Q: What chemical problem does this site pose for a binder?

A: The target, a Rho guanine nucleotide exchange factor from Eubacteriales, presents strands rich in nonpolar side chains, with acidic residues nearby. A binder has to cover the greasy surface while giving the polar groups suitable partners. Every structure and outcome here is computed rather than measured.

Q: The target sequence is: MTKDVLVSISGAHMVDGDSDDVSVITAGSYFCKNGKHYVIYDELIDGVEGAIRNTIKIREDIVEIIKSGSARSHMIFEKEKTNVCCYAMPFGQIMVGVNTDNIILEEKPDQLRVEIDYSLDVNYEMVSQCHIVIDVRSKALADFRLGE

The starting design, a helical minibinder of 63 residues, is: SEKERRERRKNLIRLFVLSIMYPLAGMPGIKGAAESGVEVPGIDLNKIEDQKKFHEMLMEIFS

True or false: swapping Ala25 to Met, in the binder's first helix, would cost some binding.

A: False; predicted binding is retained. Ala25 rests against target Ile9 and Val24, and Met also reaches Ser10 and Val22. The extra reach brings no evident benefit, so the starting design remains the current lead.

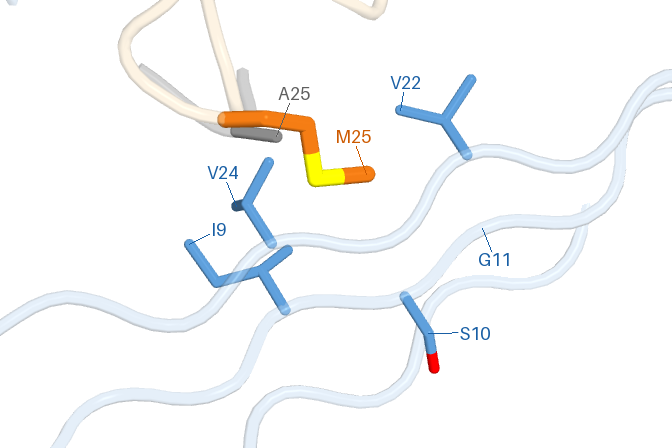
Ala25 to Met, with the old side chain gray, the new one orange, and target residues including Ile9, Val22 and Val24 blue. The close-ups each come from a single predicted structure, whose polar contacts are dashed; the text goes by what most predictions agree on, which may be fewer bonds.

Q: Would you keep or drop Met21 to Gln, in the same helix?

A: Either way; modelled binding hardly shifts. Met touches target Gly11 and His13, while Gln keeps His13 and hydrogen-bonds to Tyr118, perhaps an even trade. Met stays.

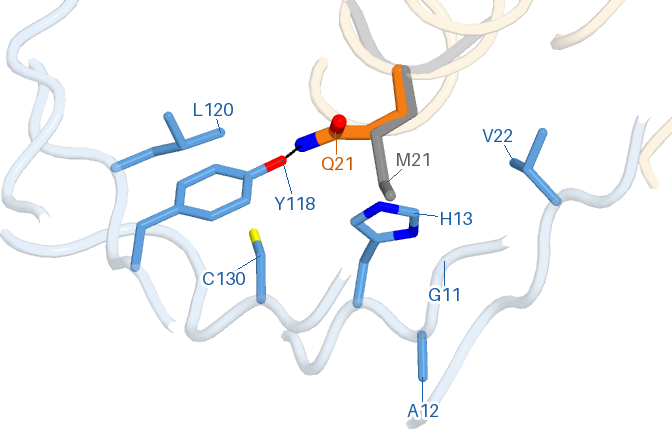
Met21 to Gln, near target Gly11, His13 and Tyr118.

Q: Summarise the consequence of Phe16 to Leu, also in the first helix.

A: Enhanced binding is predicted, making this the current lead. Phe lies against target Tyr87, Ile94 and Val96, whereas Leu keeps only Tyr87. The binder shifts, bringing its Leu18 onto target Val22 and its Met21 onto target Ile65 and Phe77, though some polar contacts go. The smaller side chain may let the helix settle differently.

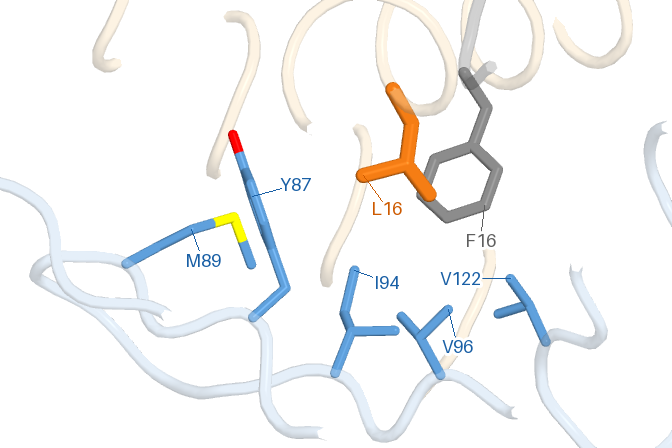
Phe16 to Leu, near target Tyr87, Ile94 and Val96.

Q: True or false: Tyr22 to Val, further along that helix, would weaken binding.

A: True, the prediction is a loss. In the current lead, Tyr22 covers target Ile9, His13, Val22 and Val24, and hydrogen-bonds to His13 and the Gly11 backbone. Val, short and lacking a hydroxyl, finds no lasting partner, and the binder moves.

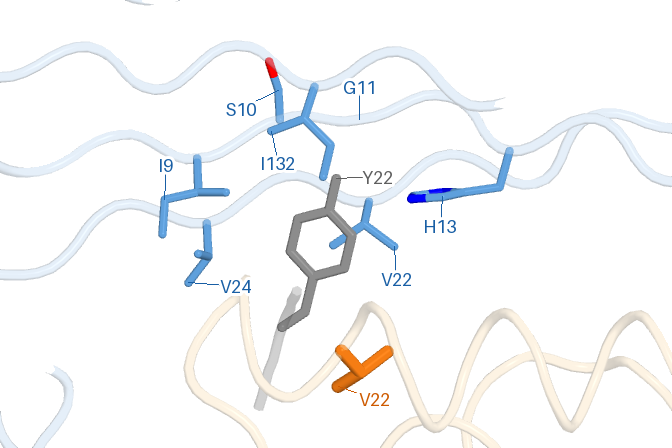
Tyr22 to Val, near target Ile9, Gly11, His13 and Val22.

Q: Keep or drop Tyr22 to Glu together with Leu24 to Val?

A: Drop it; computed binding suffers. As the binder repositions, Glu22 trades the ring's contacts for target Lys67. Leu24 only grazes target Glu43, while Val24 nestles among Ile65, Met75, Phe77 and Ile132. Losing Tyr may outweigh that gain, as the previous round suggests, but these swaps are not separated.

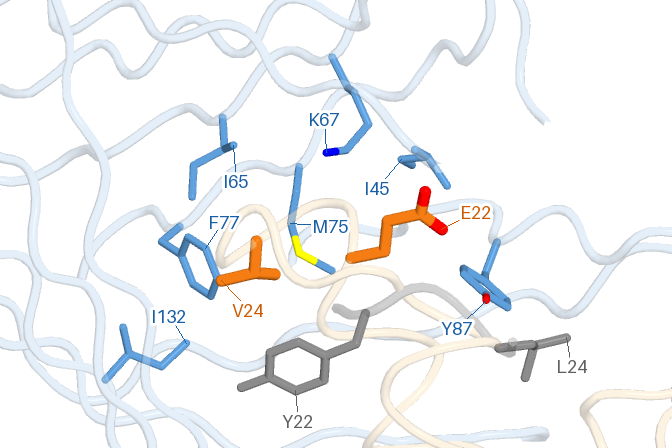
Tyr22 to Glu and Leu24 to Val, near target Ile65, Lys67 and Met75, with the old binder overlaid on the new pose.

Q: What follows from Glu56 to Arg plus Leu58 to Arg, in the third helix?

A: Greatly reduced predicted binding, with no reliable placement of the binder. Glu56 has no stable target contact, but Leu58 sits on target Met89 and Ile94. Forcing a charge onto that greasy patch is the likelier cause, though both swaps could matter.

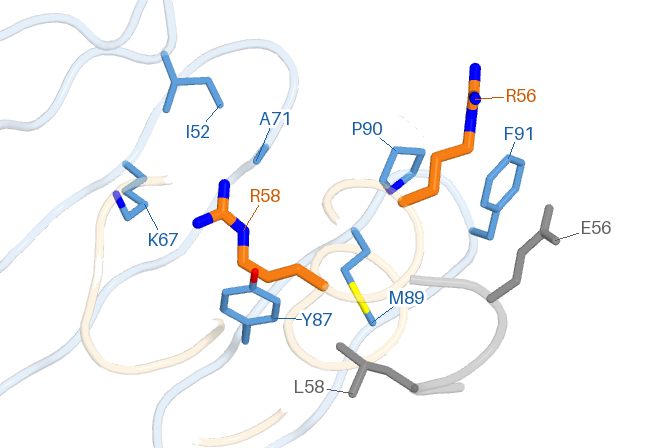
Glu56 to Arg and Leu58 to Arg, overlaid on the earlier pose, with target Tyr87, Met89 and Phe91.

Q: True or false: returning Leu16 to Phe, with Met57 to Glu in the third helix, would cost binding.

A: False; modelled binding holds, and the current lead stands. Phe exchanges target Tyr87 for Met89, Ile94, Val96 and Val122, while neither residue at binder position 57 engages the target. Leu's earlier advantage may therefore depend on context; the contacts do not settle why.

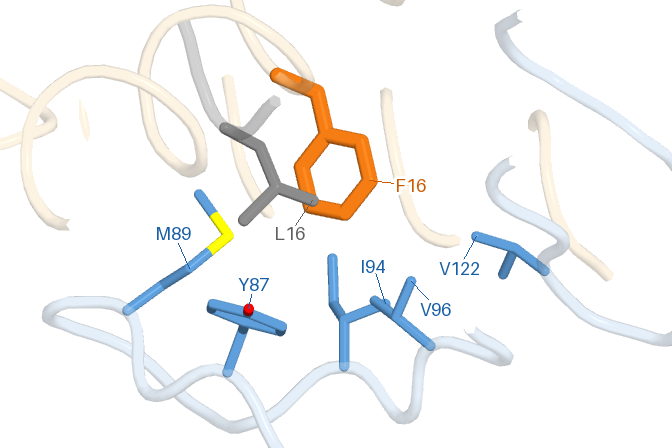
Leu16 to Phe, near target Tyr87, Met89 and Ile94.

Q: Would you keep Ser19 to Phe, in the first helix?

A: Drop it; binding is expected to suffer. Ser hydrogen-bonds to target Tyr87. Phe touches Tyr87 and Met89 but has no hydroxyl for that bond, and binder Leu16 and Met21 lose packing as the pose changes. A small polar residue seems to fit better.

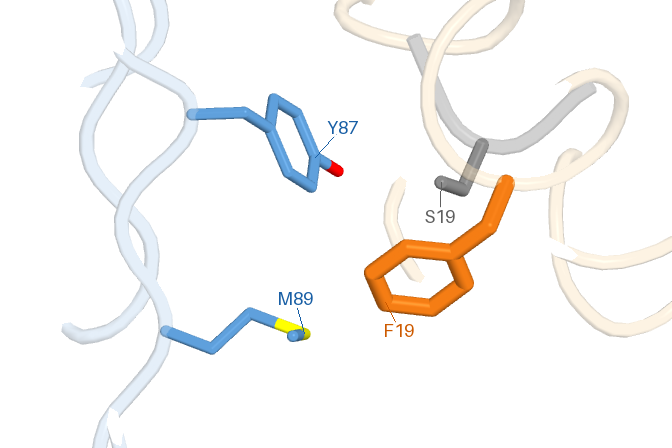
Ser19 to Phe, near target Tyr87 and Met89.

Q: Sum up the effect of Pro23 to Tyr, near that helix's end.

A: Stronger predicted binding, and it becomes the current lead. Pro touches target Glu43. In a shifted pose, Tyr lies against Lys67, Ser73 and Tyr87, hydrogen-bonding to Ser73 and, through its backbone, to Lys67. Binder Arg14 also regains a salt bridge to target Asp18. These polar links plausibly contribute.

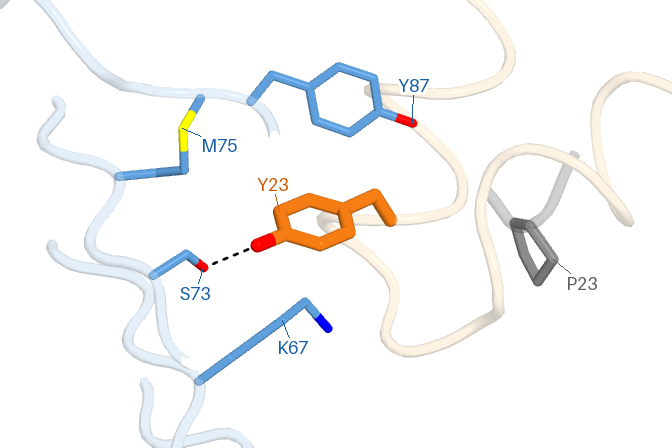
Pro23 to Tyr, near target Lys67, Ser73 and Tyr87, with the old binder overlaid on the new pose.

Q: True or false: Phe62 to Val, in the third helix, would sacrifice some binding.

A: True, computed binding falls. Phe spans target Val122 and Val127, and its backbone hydrogen-bonds to Asn123. Val touches Val122 and Asn123 but loses Val127 and the bond, suggesting it is too short.

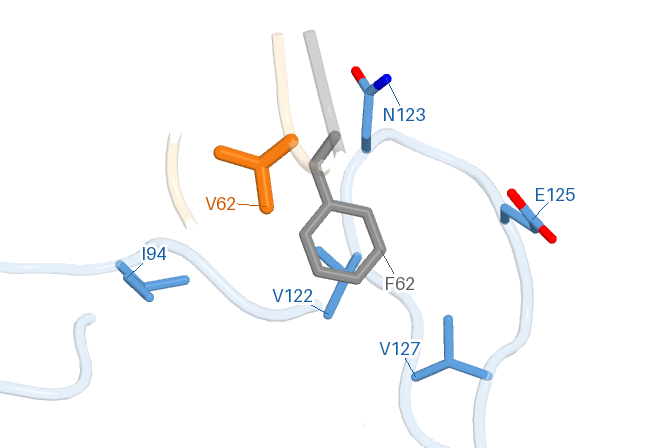
Phe62 to Val, near target Val122, Asn123 and Val127.

Q: Keep or drop Lys10 to Phe with Lys52 to Val, in the first and third helices?

A: Drop it; predicted binding weakens. Phe10 adds contact with target Val15 but forfeits the salt bridge to Asp18, which binder Arg14 also loses. Val52 touches target Phe91, as Lys does. Lost charge pairing is a reasonable suspect, though neither swap is isolated.

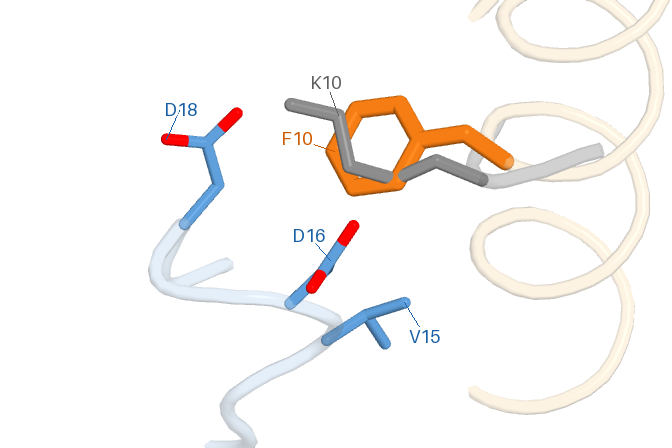
Lys10 to Phe, near target Val15, Asp16 and Asp18.

Q: Summarise the result of Tyr23 to Asn with Pro28 to Asn, in the following loop.

A: Enhanced binding in the model, so both join the current lead. Asn23 preserves the hydrogen bonds to target Lys67 and Ser73, suggesting that the ring is dispensable. Where Pro28 simply touches target Glu43, Asn28 bonds to it through the backbone, which now has the amide hydrogen that proline lacks. The credit belongs to the pair.

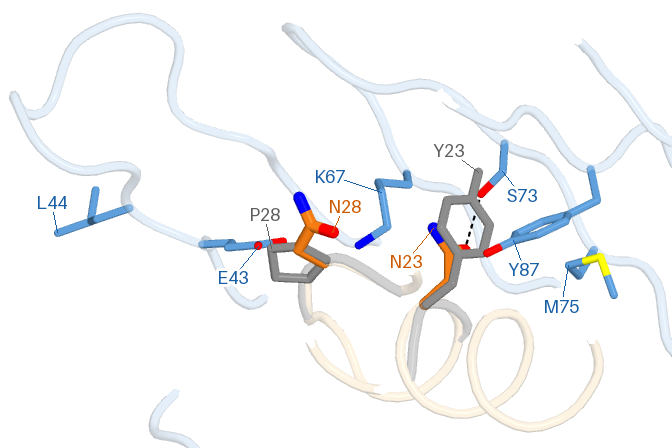
Tyr23 to Asn and Pro28 to Asn, near target Glu43, Lys67 and Ser73.

Q: True or false: Glu2 to Lys in the first helix, plus His55 to Phe in the third, would cost binding.

A: False; binding is predicted to hold. Binder position 2 has no regular target partner either way. His55 meets target Phe91 and Gly92, and Phe adds Gln93, while binder Asn23 loses its packing against target Lys67. Neither swap is carried forward.

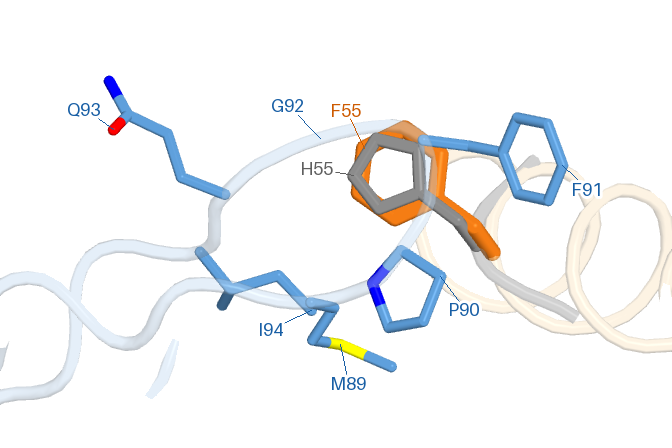
His55 to Phe, near target Phe91, Gly92 and Gln93.

Q: Would you keep Phe62 to Met?

A: Drop it; modelled binding suffers. Met retains target Val122 and the backbone bond to Asn123, and even adds Ile94. Like Val, however, it misses target Val127, so the ring's coverage there may be what matters.

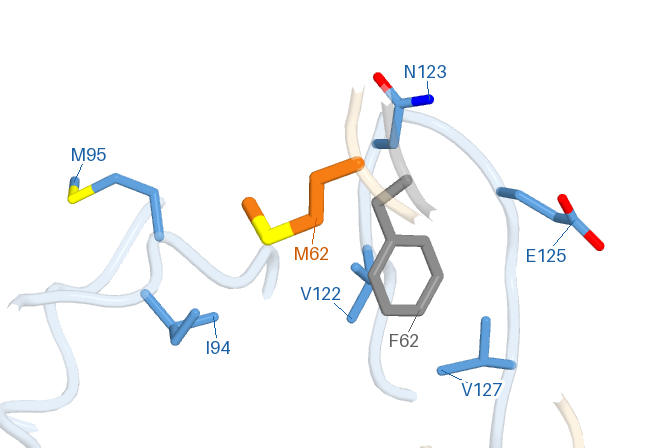
Phe62 to Met, near target Ile94, Val122 and Val127.

Q: What is the consequence of Lys47 to Asp, in a loop, alongside His55 to Phe?

A: Essentially unaltered predicted binding, so the current lead stays. Neither residue at binder position 47 holds onto the target. Phe55 extends beyond target Phe91 and Gly92 to Met89, Gln93 and Ile94, again adding contact without evident gain.

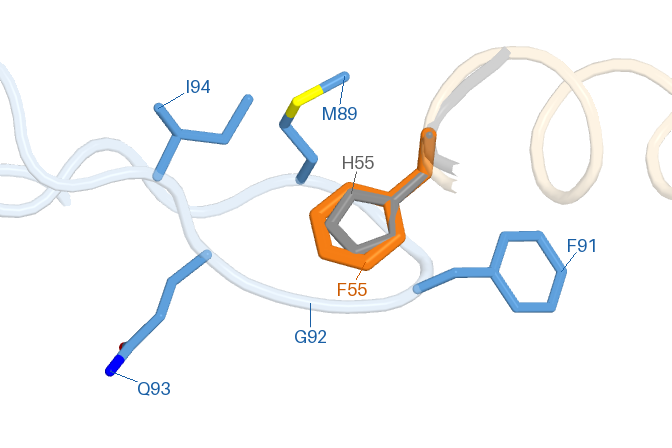
His55 to Phe, near target Met89, Phe91 and Ile94.

Q: True or false: Ala25 to Leu with Asn28 to His would weaken binding.

A: True, and the predicted loss is large. Leu25 keeps target Ile9 and Val24 and adds Val22 and Ser23, while His28 gives up the backbone bond to target Glu43 and touches Ile45. Since Met is tolerated at binder position 25 in the starting design, bulk alone is a doubtful explanation. Leucine's branching, the altered loop or both could be responsible.

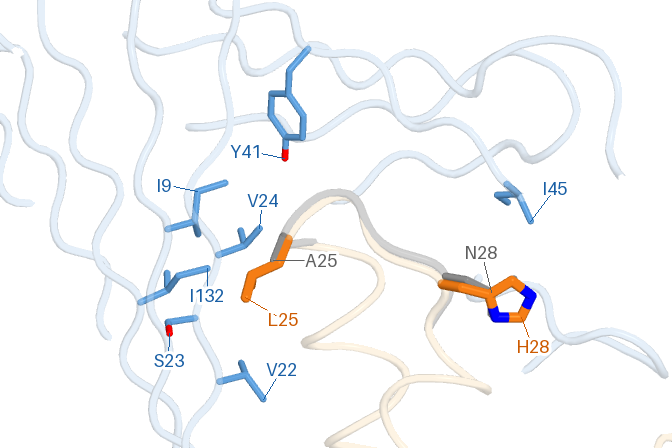
Ala25 to Leu and Asn28 to His, near target Ile9, Val24 and Ile45.

Q: Keep or drop Glu2 to Lys by itself?

A: Either way; computed binding barely moves. Neither side chain has a persistent target contact, which probably explains the indifference to charge. Glu stays.

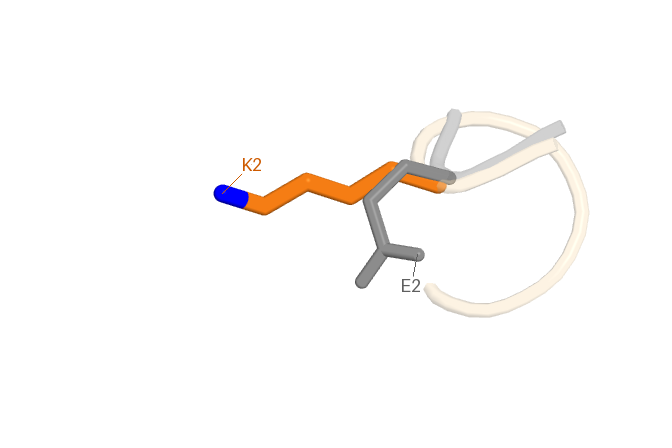
Glu2 to Lys, with no target residue close enough to show.

Q: Which design comes out best overall?

A: The current lead, carrying Phe16 to Leu, Pro23 to Asn and Pro28 to Asn. It is predicted to bind far better than the start, with a confidently modelled interface. Its sequence is: SEKERRERRKNLIRLLVLSIMYNLAGMNGIKGAAESGVEVPGIDLNKIEDQKKFHEMLMEIFS

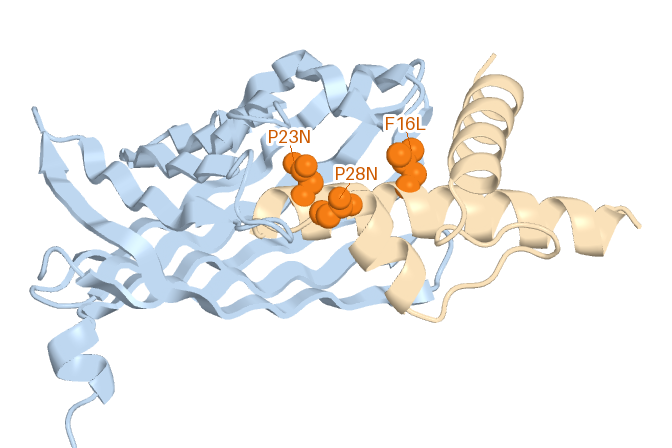
The final complex, with the target pale blue, the binder pale orange and side chains that differ from the start as orange spheres.

Q: So what does this target want from a binder?

A: The predictions favor nonpolar packing bordered by specific polar links. Binder Leu16 meets target Tyr87 and Ile94, and binder Leu24 sits among target Ile65, Met75, Phe77 and Ile132. In the third helix, they favor a nonpolar Leu58 over target Met89 and Ile94, and an aromatic Phe62 across target Val122 and Val127. Tyr is preferred at binder position 22, although its contacts vary with the pose.

On the polar side, they favor positive side chains at binder positions 10 and 14 facing target Asp18, a small Ser19 bonding to target Tyr87, and Asn23 and Asn28 together bonding to target Lys67, Ser73 and Glu43.

They argue against bulk at binder position 19 and removing the rings at 22 or 62. Paired swaps also caution, less decisively, against a charge at 58, losing the charge at 10, or combining Leu25 with His28. Simply touching more of the target does not reliably improve predicted binding.